# Substitutions in a nanobody against a glycoside hydrolase family 13 domain protein

Target, from Verrucomicrobiota: MAKQTEIPKKQAFRFTDPSAQSVQLVGDFTEWQKQAIPMHKGTGGVWTASVDLKPGMHHYLFIVDGEWCDDPECTLRVPNAYGGQNMVRKVV

Starting nanobody, numbered sequentially: QVQLQESGGGLVQPGGSLRLSCAASGDSFAFPVKGWYRQSPGKQRELVATIAYRGIENHVYSVKGRFTISRENAKNAWYLQMNSLKPEDTGVYYCHAHPFGEPSSWGQGTQVTVSS

A model of the two together, with the target as the first chain:
């Protein structure tokens, strides 16, 4: 029973910015900036990455051309110690 | 580990200007908070100016209107333009970065002396 609730599930992340030259995904699952995940720029300036995450709540943000940024499409957010909010992805 | 290196310090007359630079190297990180602190003789290190994530700037009152913090993200660098310098601005200036979930990183300091 516990093994099924711990199975990572593939999660897609996206950030739309046609003018950005780099976008990275950061979160509790990347040790934030330490193992930031480079995203891939696709058609229309939509940046994507896929990450396997266990069920539960995961905190994340984006780094866009060296600036830490919110996910404008995320509505579930909690305050952080840096003057902003962490985005929350719920994995079921 | 991130390494921070200051440059641009020196001796300047009252009313003069200096521009300090901070370059980050090593594990190349973007920082949610970066800035400048200073330590005057006989005093504790104090905040001068910061840029917080989302570009929010803070300045200590005594330098507001005289000092300007700025950044160049492509170079992973930030700057302190110091105008209308006064003798009380004399001190060692440290660049500062606050990585997410980790203790702050500091440069080794650059001396600023405002004297005739």
């Amino acid at each position: 029973m516990a093994k099924q609730t711990e199975i990572p599930k593939k999660q897609a992340f996206r950030f739309t910015d046609p003018s950005a030259q780099s976008v990275q995904l950061v979160g509790d699952f990347t040790e934030w900036q330490k193992q930031a995940i480079p995203m891939h720029k696709g058609t229309g300036g939509v940046w994507t990455a896929s990450v396997d995450l266990k069920p539960g709540m995961h905190h994340y943000l984006f780094i866009v051309d060296g600036e830490w940024c919110d996910d404008p499409e995320c509505t579930l957010r909690v305050p952080n110690a840096y003057g902003g909010q962490n985005m929350v992805r719920k994995v079921v | 580990q991130v390494q921070l290196q200051e440059s641009g310090g020196g001796l300047v007359q009252p009313g003069g200007s200096l521009r300090l630079s901070c370059a980050a190297s090593g594990d190349s990180f973007a920082f949610p908070v970066k800035g400048w602190y200073r330590q005057s003789p006989g005093k504790q290190r104090e905040l001068v100016a910061t840029i917080a994530y989302r570009g929010i700037e803070n300045h200590v009152y005594s330098v507001k209107g005289r000092f300007t913090i700025s950044r160049e993200n492509a170079k992973n660098a930030w700057y302190l333009q110091m105008n209308s310098l006064k003798p009380e601005d004399t001190g060692v200036y440290y660049c500062h970065a606050h990585p997410f979930g980790e203790p702050s990183s500091w440069g080794q300091g650059t001396q600023v002396t405002v004297s005739s």

All structures were modeled, and every binding effect is a prediction rather than a measurement.

## P32→Q

The P32→Q variant's predicted grip was far looser than that of the starting design, the initial baseline. In CDR1, P32 had packed against target W68 and Y82, whereas glutamine gave no reliable pose. A polar amide probably suited these aromatic rings poorly.

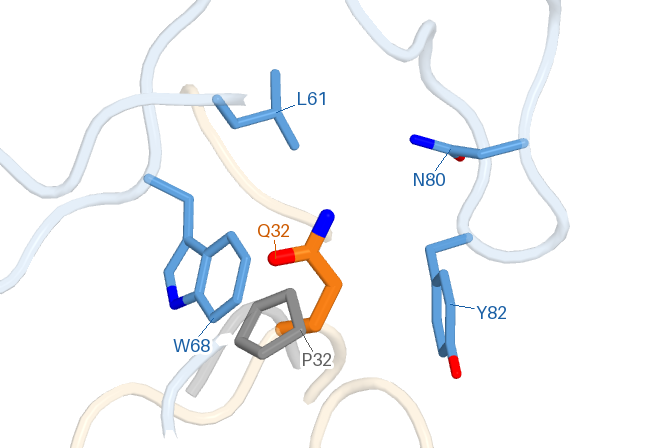
P32→Q near target W68 and Y82, with the old side chain gray, the new one orange and target residues blue. Only one of the repeated predictions is pictured each time, with dashes for its possible hydrogen bonds; the text follows the consensus of the predictions, so the two can differ.

## G101→D

G101→D left the binder about as sticky as before in the model, and was not kept. This CDR3 position retained its backbone hydrogen bond to target Y82, while aspartate added packing and a hydrogen bond with target W32. The cost of shielding a charge from water may have offset these gains.

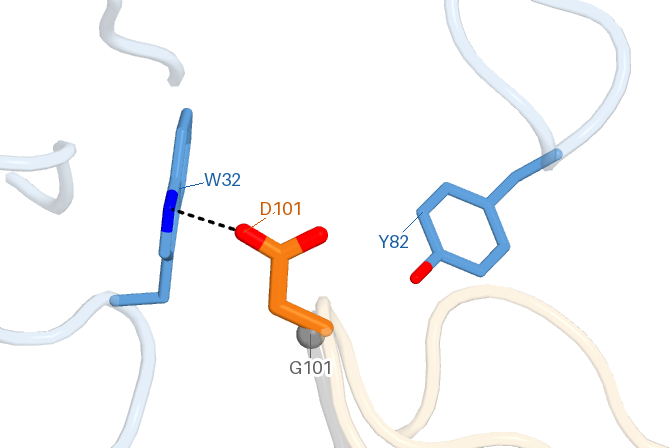
G101→D beside target W32 and Y82.

## A52→R + F100→Y

A52→R + F100→Y was predicted to outperform the baseline and replaced it. In CDR2, R52 only grazed target Y82 and G83. In CDR3, Y100 preserved packing on target W32, W68 and Y82, lost L61, and gained a hydrogen bond to N86. Binder P99 lost its backbone bond to target Y82. Tyrosine plausibly suited an aromatic site with a polar edge, but neither substitution was tested alone.

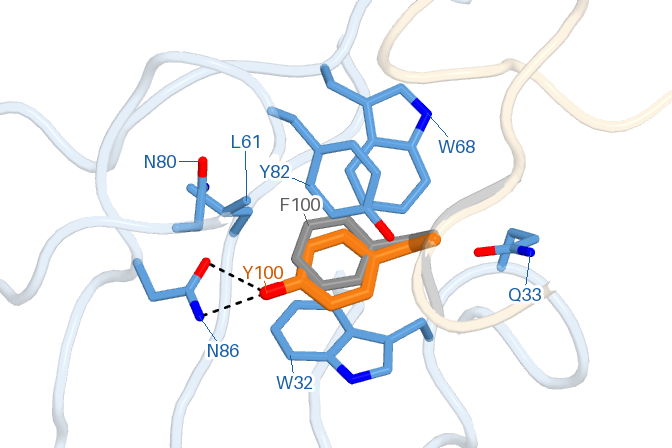
F100→Y among target W32, W68, Y82 and N86.

## P32→I

The binder bearing P32→I was predicted to stick better and became the baseline. Isoleucine packed on the same target residues as proline, W68 and Y82. Its branched hydrocarbon side chain may have fitted the rings more closely.

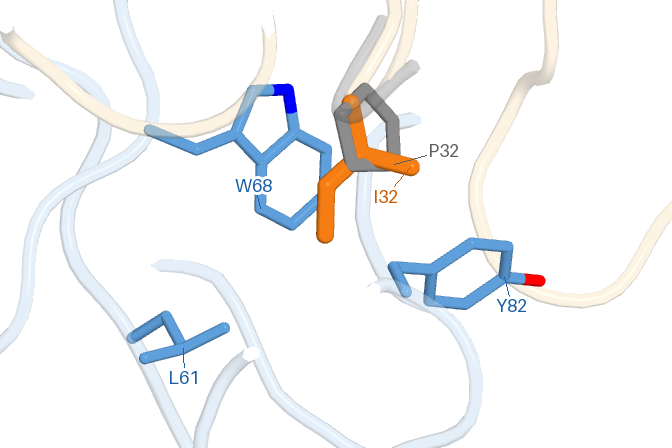
P32→I near target L61, W68 and Y82.

## I32→Q + E102→V

I32→Q + E102→V was strongly unfavorable for predicted binding and yielded no dependable pose. It removed both the hydrophobic side chain against target W68 and Y82 and a CDR3 salt bridge to target K34. Glutamine at binder position 32 had already been damaging alone, so the cost of valine remained unknown.

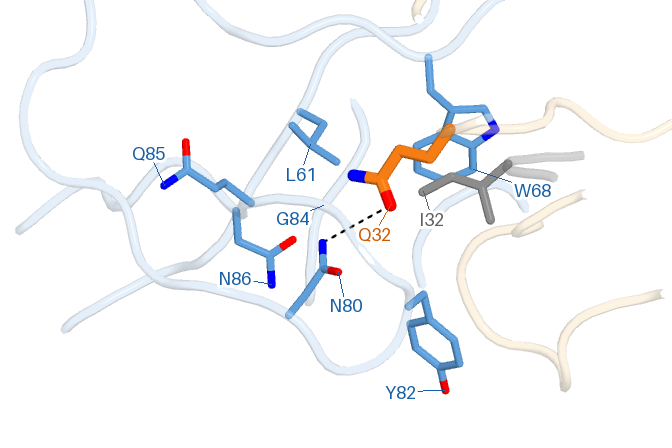
I32→Q near target W68, N80 and Y82.

## Y100→Q

The Y100→Q variant's modeled hold was much weaker than the baseline's. Glutamine still touched target W32, W68 and Y82 and kept the backbone hydrogen bond to Q33, but lost the bond to N86. A flexible amide probably filled this aromatic site less well than a ring.

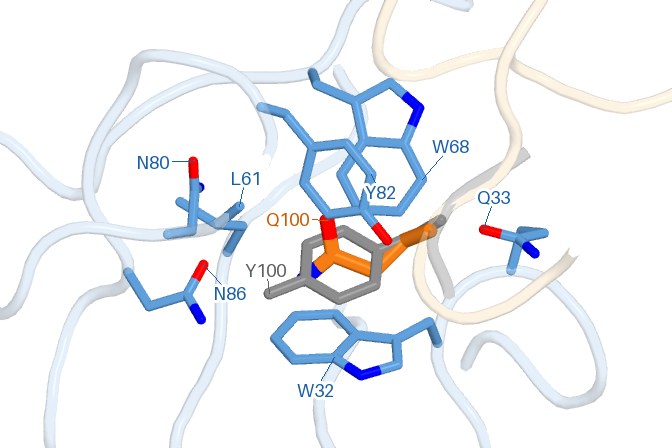
Y100→Q among target W32, W68, Y82 and N86.

## F31→I + G101→Q

F31→I + G101→Q rendered the binder far less sticky in the model. CDR1 position 31 only brushed target W68 with either side chain. Q101 packed on target N86 but lacked the backbone bond to Y82. The pose shifted, pulling binder I32 and V33 off target Y82 and breaking binder A30's backbone bond to target W68. New contacts elsewhere apparently did not compensate, and the two substitutions could not be separated.

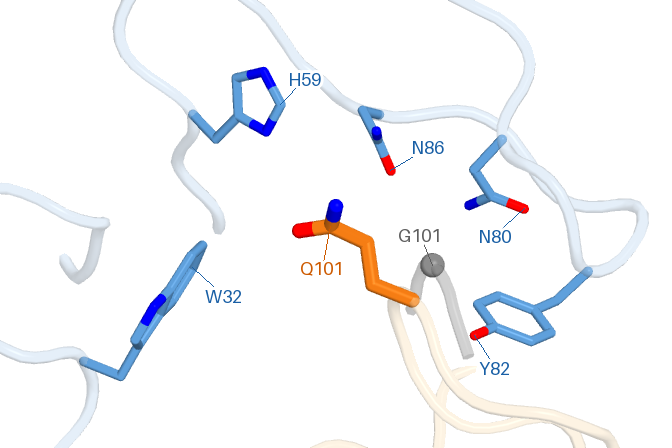
G101→Q near target W32, Y82 and N86, with the old binder superposed on the new pose.

## A30→P

In the prediction, A30→P performed better than the baseline and was carried forward. This CDR1 position kept its backbone hydrogen bond to target W68, and proline added packing on target I63 and G66. The ring probably covered this nonpolar patch better and may have stiffened the loop.

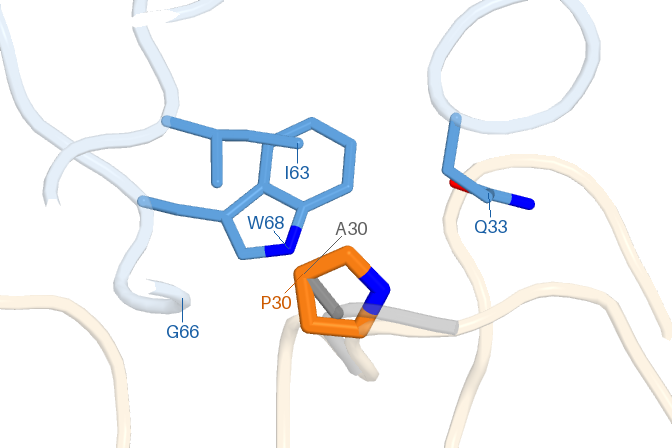
A30→P beside target I63, G66 and W68.

## F29→D + Y100→F

The binder carrying F29→D + Y100→F was expected to stick far worse than the baseline. In CDR1, D29 scarcely reached target Q33, like F29 before it. F100 kept the aromatic packing but could not hydrogen-bond to target N86. Binder P30 lost contact with target G66, and framework N73 lost its bond to the target D65 backbone. Either the new charge or the missing hydroxyl could have contributed.

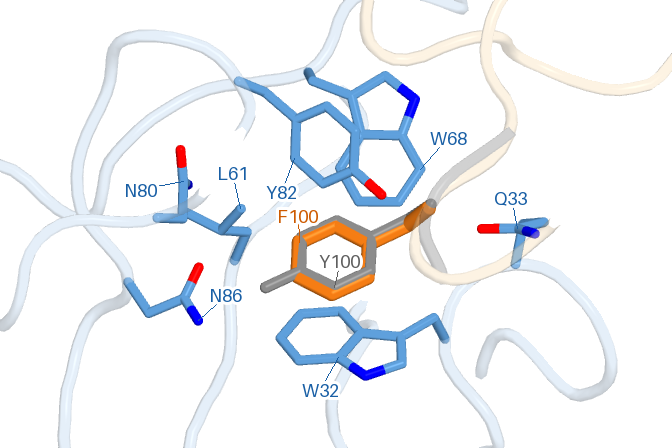
Y100→F among target W32, W68, Y82 and N86.

## F29→Y

F29→Y was roughly neutral for predicted binding, and the baseline stayed. Tyrosine turned a marginal contact into packing on target Q33 and K34, but binder N73 lost its hydrogen bonds to target D65 and E67. These changes may have cancelled out.

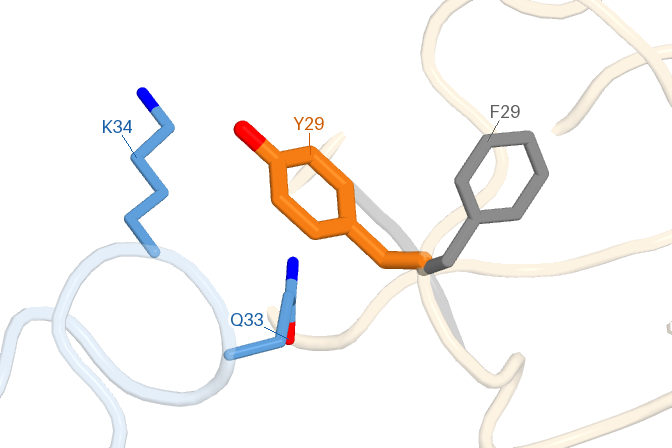
F29→Y beside target Q33 and K34.

## I32→P

The I32→P variant's computed grip was much looser than the baseline's. Proline still packed on target W68 and Y82, but binder R52 lost a hydrogen bond it had been making to the target Y82 backbone. The reversal supported isoleucine as the better fit, perhaps also because it helped position CDR2.

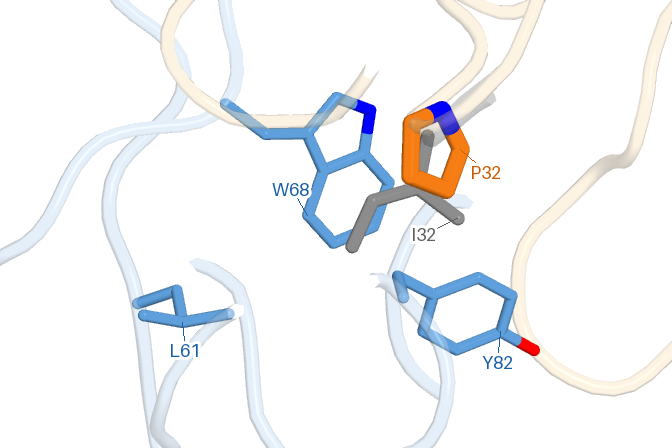
I32→P near target L61, W68 and Y82.

## G101→I

G101→I made the modeled binder far less sticky. Isoleucine packed on target W32, but the backbone bond to target Y82 disappeared and the pose shifted. Binder P30 lost its packing on target I63 and G66 and its backbone bond to W68, while R52 gained a salt bridge to target D70. Because aspartate had been tolerated, the likely problem was branched bulk near the backbone rather than the loss of glycine itself.

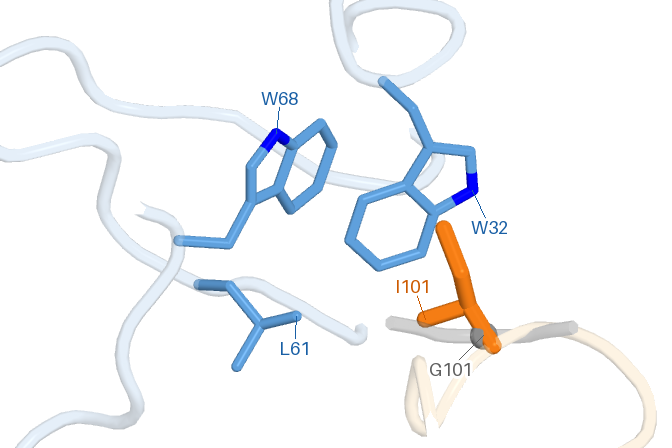
G101→I near target W32, L61 and W68, with the old binder superposed on the new pose.

## F29→R

F29→R was predicted to perform far below the baseline, with no credible pose. F29 had made only glancing contact with target Q33, so lost contacts did not explain the drop. Arginine may have been repelled by target K34 or disturbed the shape of CDR1.

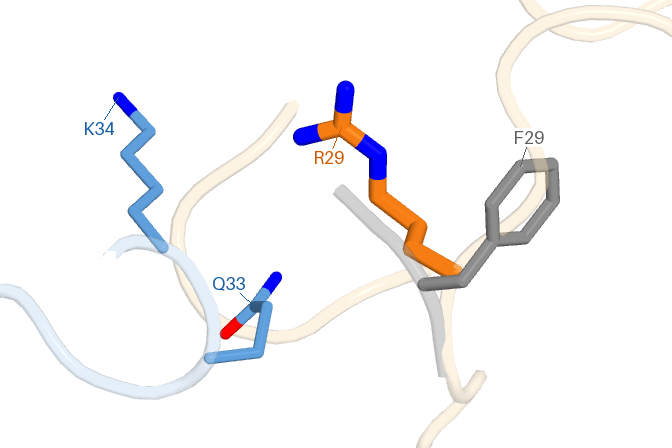
F29→R beside target Q33 and K34.

## S28→A + Y100→Q

With S28→A + Y100→Q, the binder was predicted to adhere much less well than the baseline. In CDR1, A28 gave up a faint contact with target Q33. Q100 retained tyrosine's partners, this time including the hydrogen bond to target N86. Together with the result for Y100→Q alone, this suggested that the bond could not substitute for the ring.

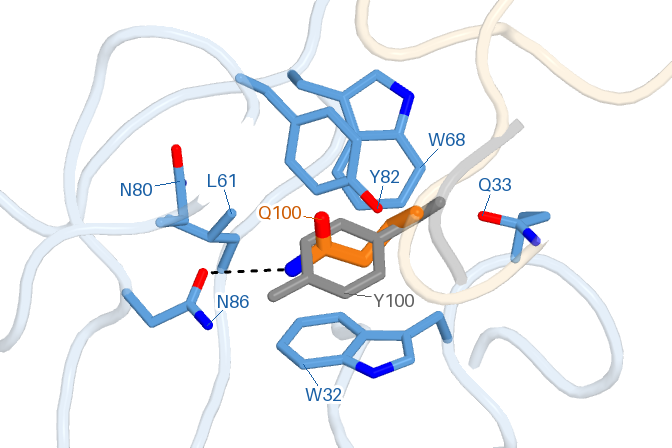
Y100→Q among target W32, Q33, W68, Y82 and N86.

## F31→G + I56→Q

The computed effect of F31→G + I56→Q was sharply unfavorable, and the pose was uncertain. F31 had only skimmed target W68, and I56 in CDR2 had made no consistent target contact. The contacts offered no explanation, although F31 may have supported CDR1 from within.

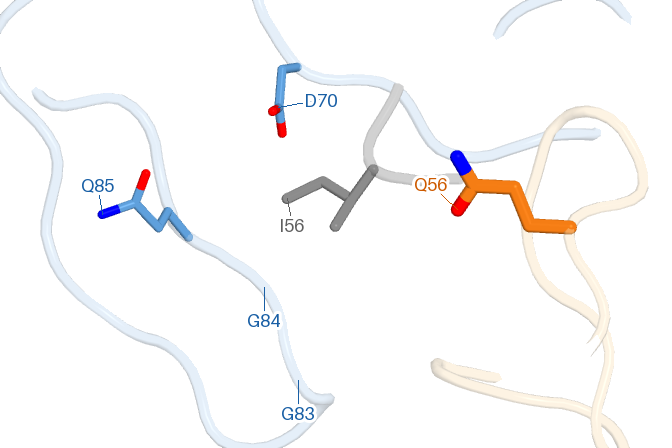
I56→Q near target D70, G83, G84 and Q85, with the variant superposed on the earlier pose.

## R54→V + Y100→K

The R54→V + Y100→K variant's predicted grip was far weaker, with no trustworthy pose. In CDR2, R54 had formed a salt bridge with target D17, packed on V64, E67 and C69, and shared a backbone hydrogen bond with W68. Valine lacked that charge and reach, while lysine replaced the ring at binder position 100 with a charged chain. Either could have caused the loss.

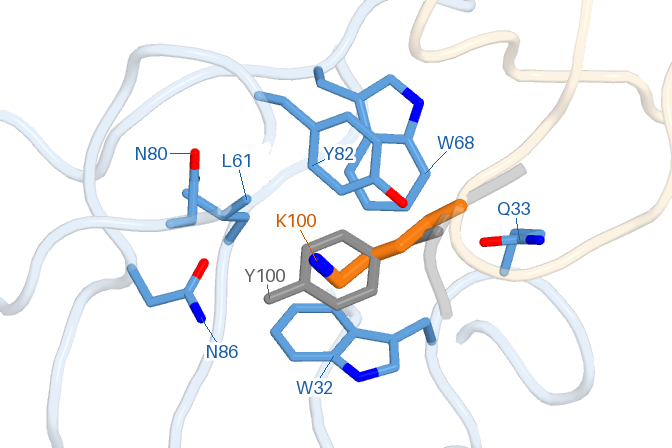
Y100→K among target W32, W68, Y82 and N86.

## F31→E + Y100→H

F31→E + Y100→H was predicted to make the binder much less sticky, and no pose was well supported. Glutamate put a charge at the edge of target W68, and histidine offered a smaller, more polar ring to target W32, W68 and Y82. Their separate effects were unresolved.

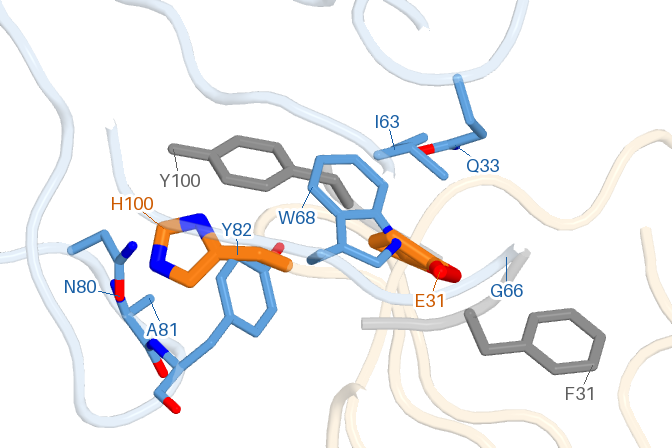
Y100→H and F31→E near target Q33, W68 and Y82, with the variant superposed on the earlier pose.

## Final design

The best design carried A30→P + P32→I + A52→R + F100→Y. It was predicted to bind far better than the start, with a confidently modeled interface.

Final sequence: QVQLQESGGGLVQPGGSLRLSCAASGDSFPFIVKGWYRQSPGKQRELVATIRYRGIENHVYSVKGRFTISRENAKNAWYLQMNSLKPEDTGVYYCHAHPYGEPSSWGQGTQVTVSS

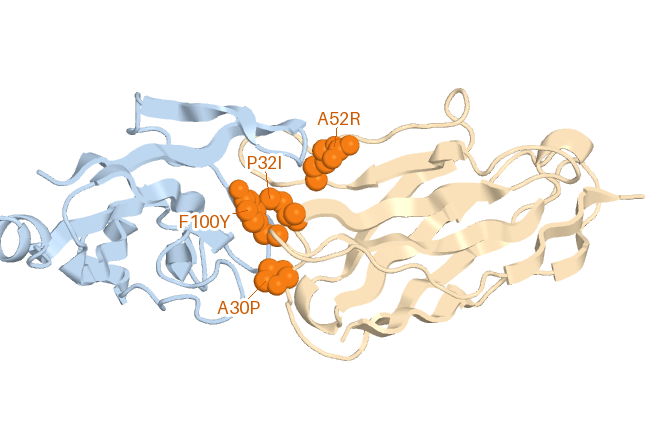
The final complex, with the target pale blue, the binder pale orange and side chains differing from the start as orange spheres.

## What the predictions favor

The predictions favored hydrophobic and aromatic cover of target W32, W68 and Y82. Isoleucine suited binder position 32, and position 100 did best with tyrosine, whose hydroxyl also reached target N86. Proline at binder position 30 covered target I63 and G66. Binder V33 and H98 added packing on target Y82, and Y53 on target W68 and G84. Glycine or aspartate at binder position 101 preserved the backbone bond to target Y82.

Polar contacts surrounded this core, although none was tested in isolation. Binder R54, R71 and E102 formed salt bridges with target D17, E67 and K34, respectively. Binder R52 hydrogen-bonded to the target Y82 backbone, and N73 to target D65 and E67.

On the binder, the models argued against glutamine at position 32 or 100, isoleucine at 101 and arginine at 29. Despite their slight contacts, positions 29 and 31 appeared safest left aromatic, though F31 was only ever changed alongside another residue.